Researcher: A leucine set among prolines and glycines marks one loop of our target, a nucleotidyltransferase. We have an 85-residue minibinder for this surface.

The target sequence is: MTDFEGLIRVLVEGQVEFILVGGAAATAHGSSRLTTDLDVVYGRSKQNLDRLASCLAPHHPYLRGAPEGLPFQFDARTLRSGLNFTLITDLGALDLLGEIPGGGRYEDLLPHTIELDLFGVSCRCVTLSRLIDVKRAAGRPKDFDALAELEAIREEQDSGGTQ

The starting binder is: MKEVKKLLKEALKEAEKISDEELLKMFREVAREFLKEEGSTDEEEIENAARVLLESYKEFKAKGLDEMLFSALMFLLENMFGPPR

A model of the two together, with the target as the first chain:
């Protein structure tokens, strides 16, 4: 069971540059769908990778579902070598995404974010419109119901503009 | 992904017979094919993935984990360089 508050707090207190995307971002915009992991787009500057490695290492990140005995070291060098990481930590499932289809990298998404107060900490979340664009670009069948929900939420927001 | 798996099997079949330099060349072709299927032709990402494969291969061999090589290297590609799941 993923400790969303714990993960977000670790990243924020670690001064990590990240943007909330995926199911947690959908929940922040009013989705009722359950999500089981935290998805973030992270900045890939040297400084940010050092911050990421430092704040997450105490929570023992490892590749989610890895075969027993698979060598994997979570550190800044490994972060520079990869791009998208599907991790399990002591705080639960965390996906670190250096780039996403339809959304790009951290710098590409940053103009399309809002600041949220989640669990008493401030973090950036992708806008509803951009989240819809990202899910549409991914084109995965499992996302079609989630996409339909998000589009309905946006339509409700647009039509509710009396006064 | 059939082509990625084919190339990786070919590389592992030859791995003990060739130099690290030659194996890295084969792993570059594996990485290139994998990343092409993910929509990327970024040469830095290809080189990074190839070097991860080589380093992991050598570590698995040193630990006597030969039976796991194919599945483990495919897992690393998918879970360090693949699209969001």
């Amino acid at each position: 069971m993923t400790d969303f508050e714990g993960l977000i707090r670790v990243l924020v207190e670690g001064q990590v540059e990240f943007i909330l995307v995926g199911g947690a971002a959908a929940t922040a915009h009013g989705s009722s769908r359950l999500t089981t992991d935290l998805d973030v787009v992270y900045g890939r500057s040297k400084q940010n990778l050092d911050r990421l490695a430092s704040c997450l290492a105490p929570h023992h990140p490892y590749l989610r579902g890895a075969p027993e005995g698979l060598p994997f070291q979570f550190d800044a060098r490994t972060l520079r070598s990869g791009l998208n990481f599907t991790l399990i930590t002591d705080l639960g499932a965390l996906d670190l995404l250096g780039e996403i289809p339809g959304g790009g990298r951290y710098e590409d998404l940053l103009p399309h974010t809002i600041e949220l107060d989640l669990f008493g900490v401030s973090c950036r979340c992708v806008t509803l419109s951009r989240l819809i664009d990202v899910k549409r670009a991914a084109g995965r069948p499992k996302d079609f119901d989630a996409l339909a929900e998000l589009e309905a939420i946006r339509e409700e927001q647009d039509s509710g503009g009396t006064q | 992904m059939k082509e990625v798996k084919k190339l990786l099997k070919e590389a592992l079949k030859e791995a003990e017979k060739i130099s690290d330099e030659e194996l890295l060349k084969m792993f570059r072709e594996v990485a290139r094919e994998f990343l092409k299927e993910e929509g990327s032709t970024d040469e830095e990402e290809i080189e990074n993935a190839a070097r991860v494969l080589l380093e992991s291969y050598k570590e698995f061999k040193a630990k006597g984990l030969d039976e796991m090589l194919f599945s483990a290297l495919m897992f690393l590609l998918e879970n360090m360089f693949g699209p969001p799941r």

Modeller: All the structures and binding outcomes we discuss are computed, and none comes from measurement.

Researcher: Each step mutates the working design, the best binder so far, and is compared with it. Does S40L sacrifice binding strength?

Modeller: No, predicted strength improves greatly. Ser40, in a binder loop, has no steady contact, whereas Leu40 rests against target Glu99. Contacts shift elsewhere too, with binder Val52 reaching target Ser81. Leucine probably supplies nonpolar surface that serine lacks, and even glutamate has carbons to pack against. S40L enters the working design.

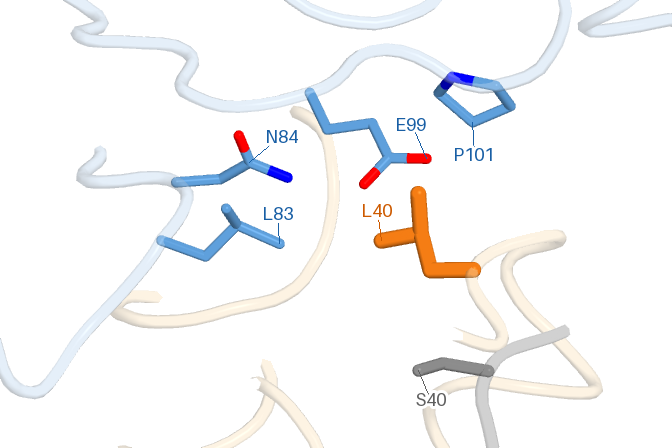
S40L, with the old side chain gray, the new one orange, and target Leu83, Asn84, Glu99 and Pro101 blue. In every panel, a dashed line is a polar contact in that particular model; the description keeps to bonds found in a majority of the models.

Researcher: How is the thermodynamic favourability of binding affected by D42N with E45D?

Modeller: It is predicted to go up. Binder loop position 42 gives up its salt bridge to target Arg105. In helix 3, Asp45 keeps the glutamate's contacts with target Leu83 and Arg105, though it lies near the like-charged Glu99. Binder Leu40 also reaches target Pro101, which may help, but neither mutation can be credited alone. Both carry forward.

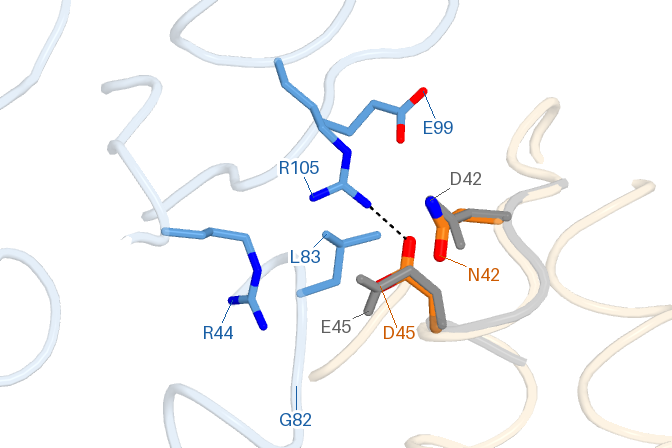
D42N and E45D beside target Arg44, Gly82, Leu83, Glu99 and Arg105.

Researcher: Would the variant with F60M and P83V be a stronger or a weaker candidate?

Modeller: Stronger, the predictions suggest. In binder helix 3, Met60 keeps target Pro71 but loses Leu70. Binder Val83 meets target Pro101 as the proline did, and its loop neighbour Pro84 gains target Thr86. These small shifts don't clearly explain the gain. The working design takes both mutations.

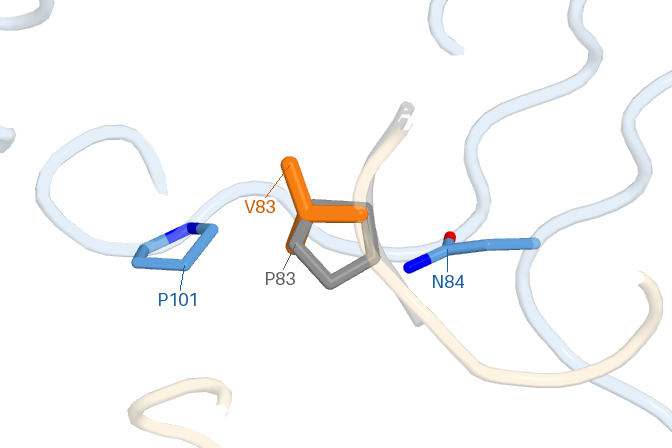
P83V beside target Asn84 and Pro101.

Researcher: Predict the direction in which L40S with D45E shifts affinity.

Modeller: Downward; modelled affinity drops. Binder Glu45 has the same partners as the aspartate, but Ser40 loses the packing against target Glu99 and Pro101. Given the first step, that loss is the likelier cause. The working design stands.

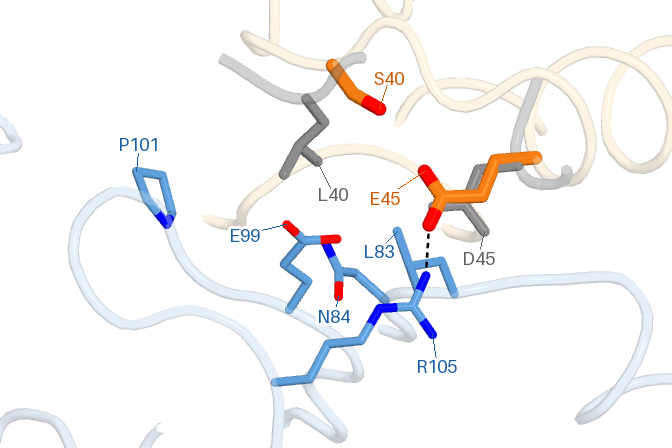
L40S and D45E beside target Leu83, Asn84, Glu99, Pro101 and Arg105.

Researcher: Does F75I with L76F, in helix 4, sacrifice binding strength?

Modeller: No, predicted strength is about preserved. Binder Phe75 spans target Leu63, Gly65, Ala66, Pro67 and Leu70, while isoleucine reaches only Ala66 and Leu70. Binder position 76 trades target Leu70 for Leu63, Pro71 and Phe72, so the new ring may compensate for the lost one. Neither is kept.

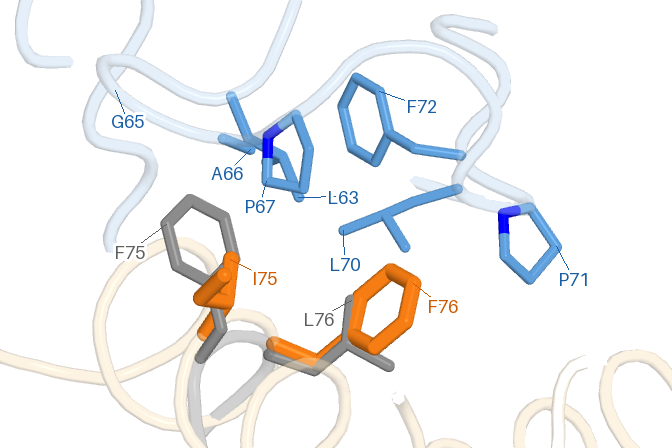
F75I and L76F beside target Leu63, Gly65, Ala66, Pro67, Leu70, Pro71 and Phe72.

Researcher: How do the loop mutations L40R and G82Y affect the favourability of binding?

Modeller: It goes down sharply in the prediction. Binder Arg40 leaves target Glu99 and Pro101 for Leu83, bringing a positive charge near target Arg105, and binder Asp45 loses its salt bridge there. Binder Tyr82 adds hydrogen bonds to target Asn84 and Thr86. Repulsion and lost leucine packing are plausible causes, though the tyrosine could share the blame. Both are dropped.

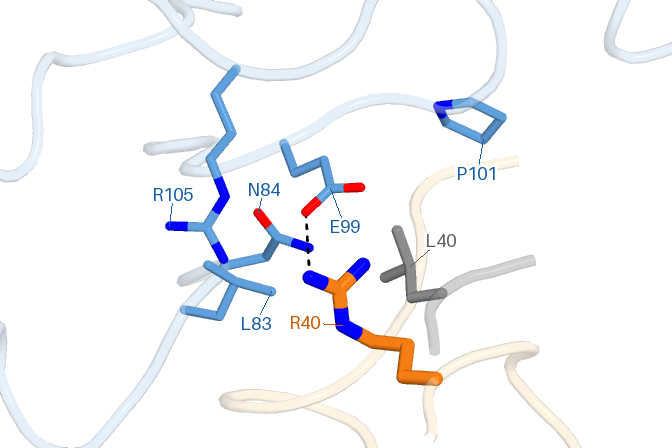
L40R beside target Leu83, Asn84, Glu99, Pro101 and Arg105.

Researcher: Would N48S with F81V make a stronger or a weaker candidate?

Modeller: Weaker, as modelled. In binder helix 3, Ser48 still touches target Ser81. In helix 4, Val81 keeps the backbone hydrogen bonds to target Asn84 but loses the ring's packing across target Ser81, Gly82 and Leu83. Valine is probably too short to cover that stretch, although its effect isn't isolated. Neither carries forward.

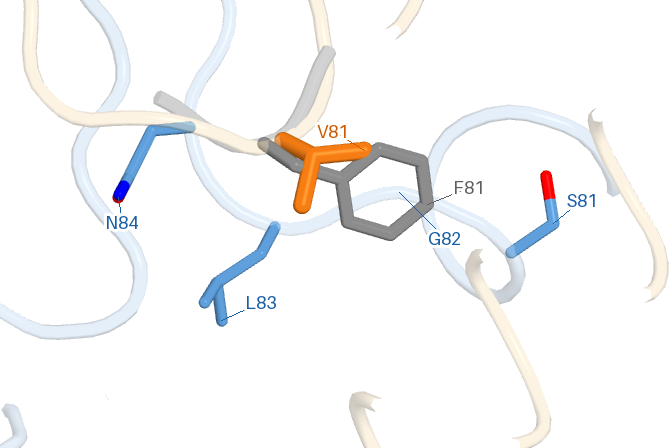
F81V beside target Ser81, Gly82, Leu83 and Asn84.

Researcher: Which way does E38F shift affinity?

Modeller: Neither way; predicted affinity is about unchanged. From binder helix 2, either side chain only grazes target Pro101, so the ring probably has little to bury itself against. Glu38 stays.

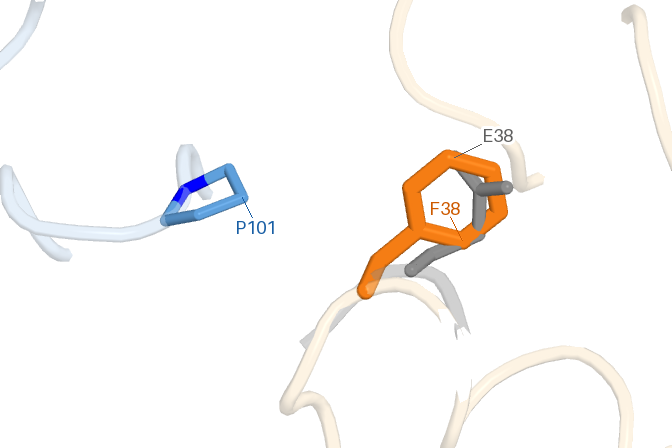
E38F beside target Pro101.

Researcher: Does M60I cost any binding strength?

Modeller: No, computed strength is roughly preserved. Both nonpolar side chains lean on target Pro71, which apparently accepts either shape. The binder keeps Met60.

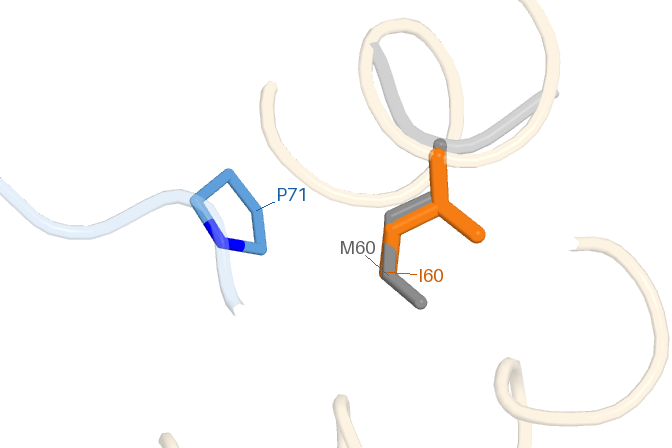
M60I beside target Pro71.

Researcher: How is the favourability of binding affected by E55Y?

Modeller: It is predicted to be essentially unaffected. Glu55, in binder helix 3, forms a salt bridge with target Arg77, while tyrosine finds no lasting partner. The bridge may be worth little, as is common when water competes for surface charges. The working design retains Glu55.

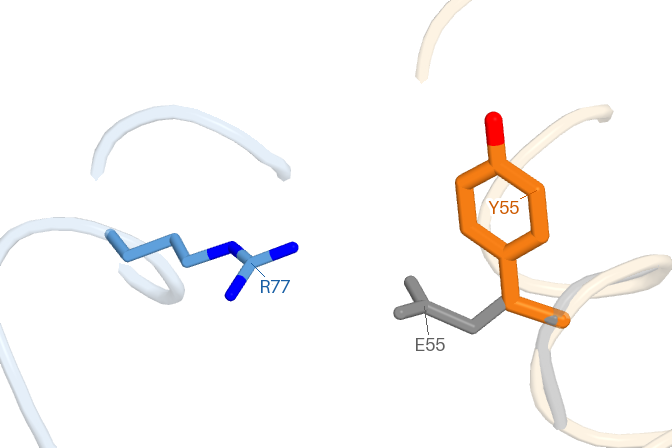
E55Y beside target Arg77.

Researcher: Would the variant with D45Y and F75R be stronger or weaker?

Modeller: Neither; it looks equivalent in the prediction. Binder Tyr45 loses the salt bridge to target Arg105, but replaces a like-charge pairing with target Glu99 by packing and a hydrogen bond. Binder Arg75 still lies along target Gly65, Ala66 and Pro67, yet misses Leu63 and Leu70. Gains and losses may cancel, or both positions may be tolerant. Neither mutation is adopted.

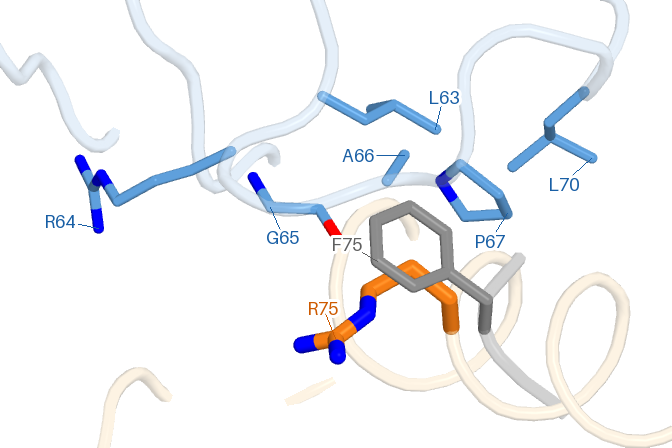
F75R beside target Leu63, Arg64, Gly65, Ala66, Pro67 and Leu70.

Researcher: Predict the direction in which D45M moves affinity.

Modeller: Neither direction; expected affinity stays about level. Binder Met45 sits against target Gly82 and Leu83, shedding both the attraction to Arg105 and the repulsion from Glu99. Binder Thr41 and Asn42 gain hydrogen bonds to that glutamate. A charge at position 45 therefore seems dispensable, though Asp45 remains.

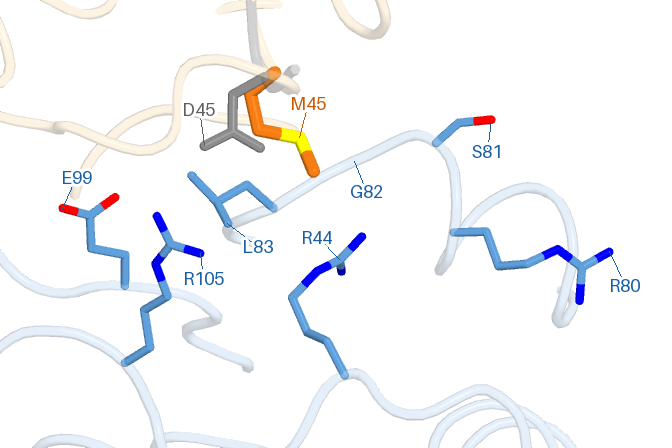
D45M beside target Arg44, Arg80, Ser81, Gly82, Leu83, Glu99 and Arg105.

Researcher: Does S56L with M80N sacrifice binding strength?

Modeller: Yes, predicted strength falls. In binder helix 3, Leu56 reaches target Leu70 and Pro71, where serine only brushes the proline. In helix 4, Asn80 keeps the backbone hydrogen bonds and still touches target Leu63 and Phe85, but loses Phe72. A polar amide probably suits that greasy cluster less well than methionine, though the leucine may contribute. Both are discarded.

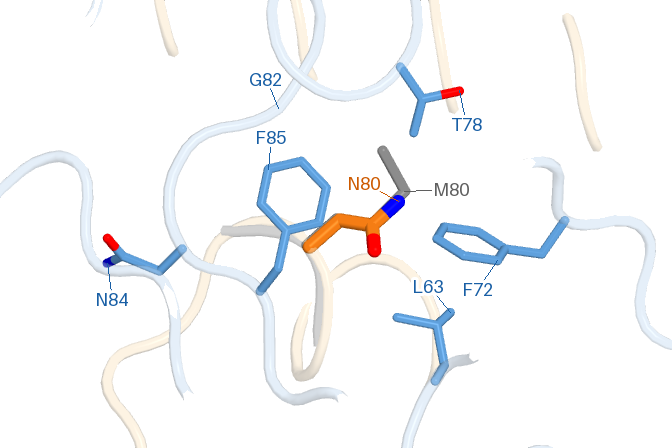
M80N beside target Leu63, Phe72, Thr78, Gly82, Asn84 and Phe85.

Researcher: What do S56Y and A72W together do to the favourability of binding?

Modeller: They leave it much the same, as computed. Binder Tyr56 meets target Pro71 and Phe72, and Trp72, in binder helix 4, covers target Pro67, Gly69, Leu70 and Pro71. However, binder Asn48, Met60 and Met68 lose contacts, so the large rings may merely displace existing packing. The working design is unchanged.

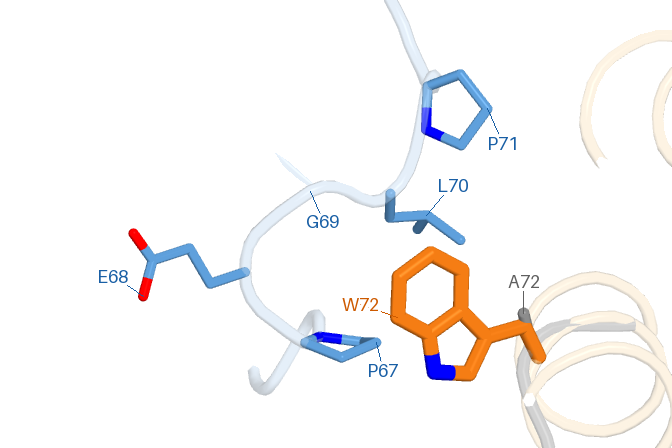
A72W beside target Pro67, Glu68, Gly69, Leu70 and Pro71.

Researcher: Would S56V with F75N give a stronger or a weaker candidate?

Modeller: Neither; the two are predicted to be comparable. Binder Val56 rests on target Pro71. Binder Asn75 gives up most of the ring's packing but keeps target Pro67 and hydrogen-bonds to the backbone of Arg64 and Gly65. That loop apparently accepts polar partners too. Neither mutation is kept.

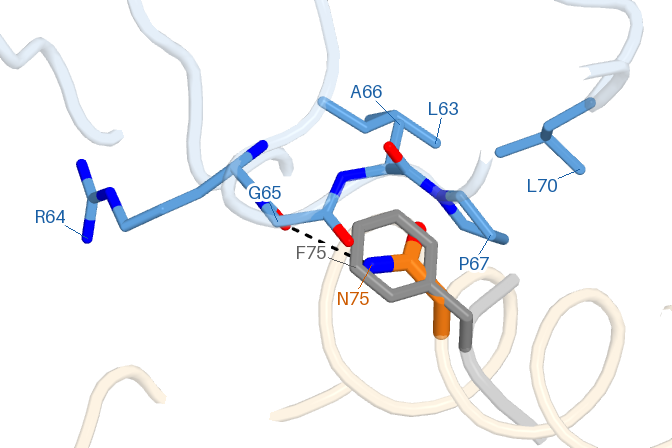
F75N beside target Leu63, Arg64, Gly65, Ala66, Pro67 and Leu70.

Researcher: Which design is best overall?

Modeller: The one carrying S40L, D42N, E45D, F60M and P83V. It is predicted to bind far better than the start, and its interface is modelled with confidence.

Its sequence is: MKEVKKLLKEALKEAEKISDEELLKMFREVAREFLKEEGLTNEEDIENAARVLLESYKEMKAKGLDEMLFSALMFLLENMFGVPR

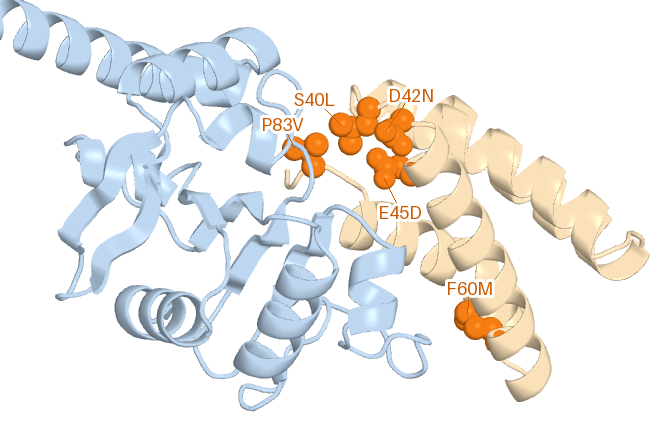
The final complex, with the target pale blue, the binder pale orange and the side chains that differ from the start as orange spheres.

Researcher: So what does this target want from a binder?

Modeller: Most clearly, the predictions favour leucine at binder position 40, against target Glu99 and Pro101. From paired mutations, they also favour a long nonpolar Met80 among target Leu63, Phe72 and Phe85, and an aromatic Phe81 across target Ser81 to Leu83. Binder positions 79 to 81 add backbone hydrogen bonds to target Leu83, Asn84 and Thr86. In the binder, Asn42 with Asp45 and Met60 with Val83 are favoured as pairs.

Binder positions 38, 45, 55, 60 and 75 tolerate some variety, and extra bulk over target Leu70 and Pro71 brings no clear predicted gain. The predictions argue against serine at binder position 40 and, less certainly, against arginine there, tyrosine at 82, a polar side chain at 80 or a small one at 81.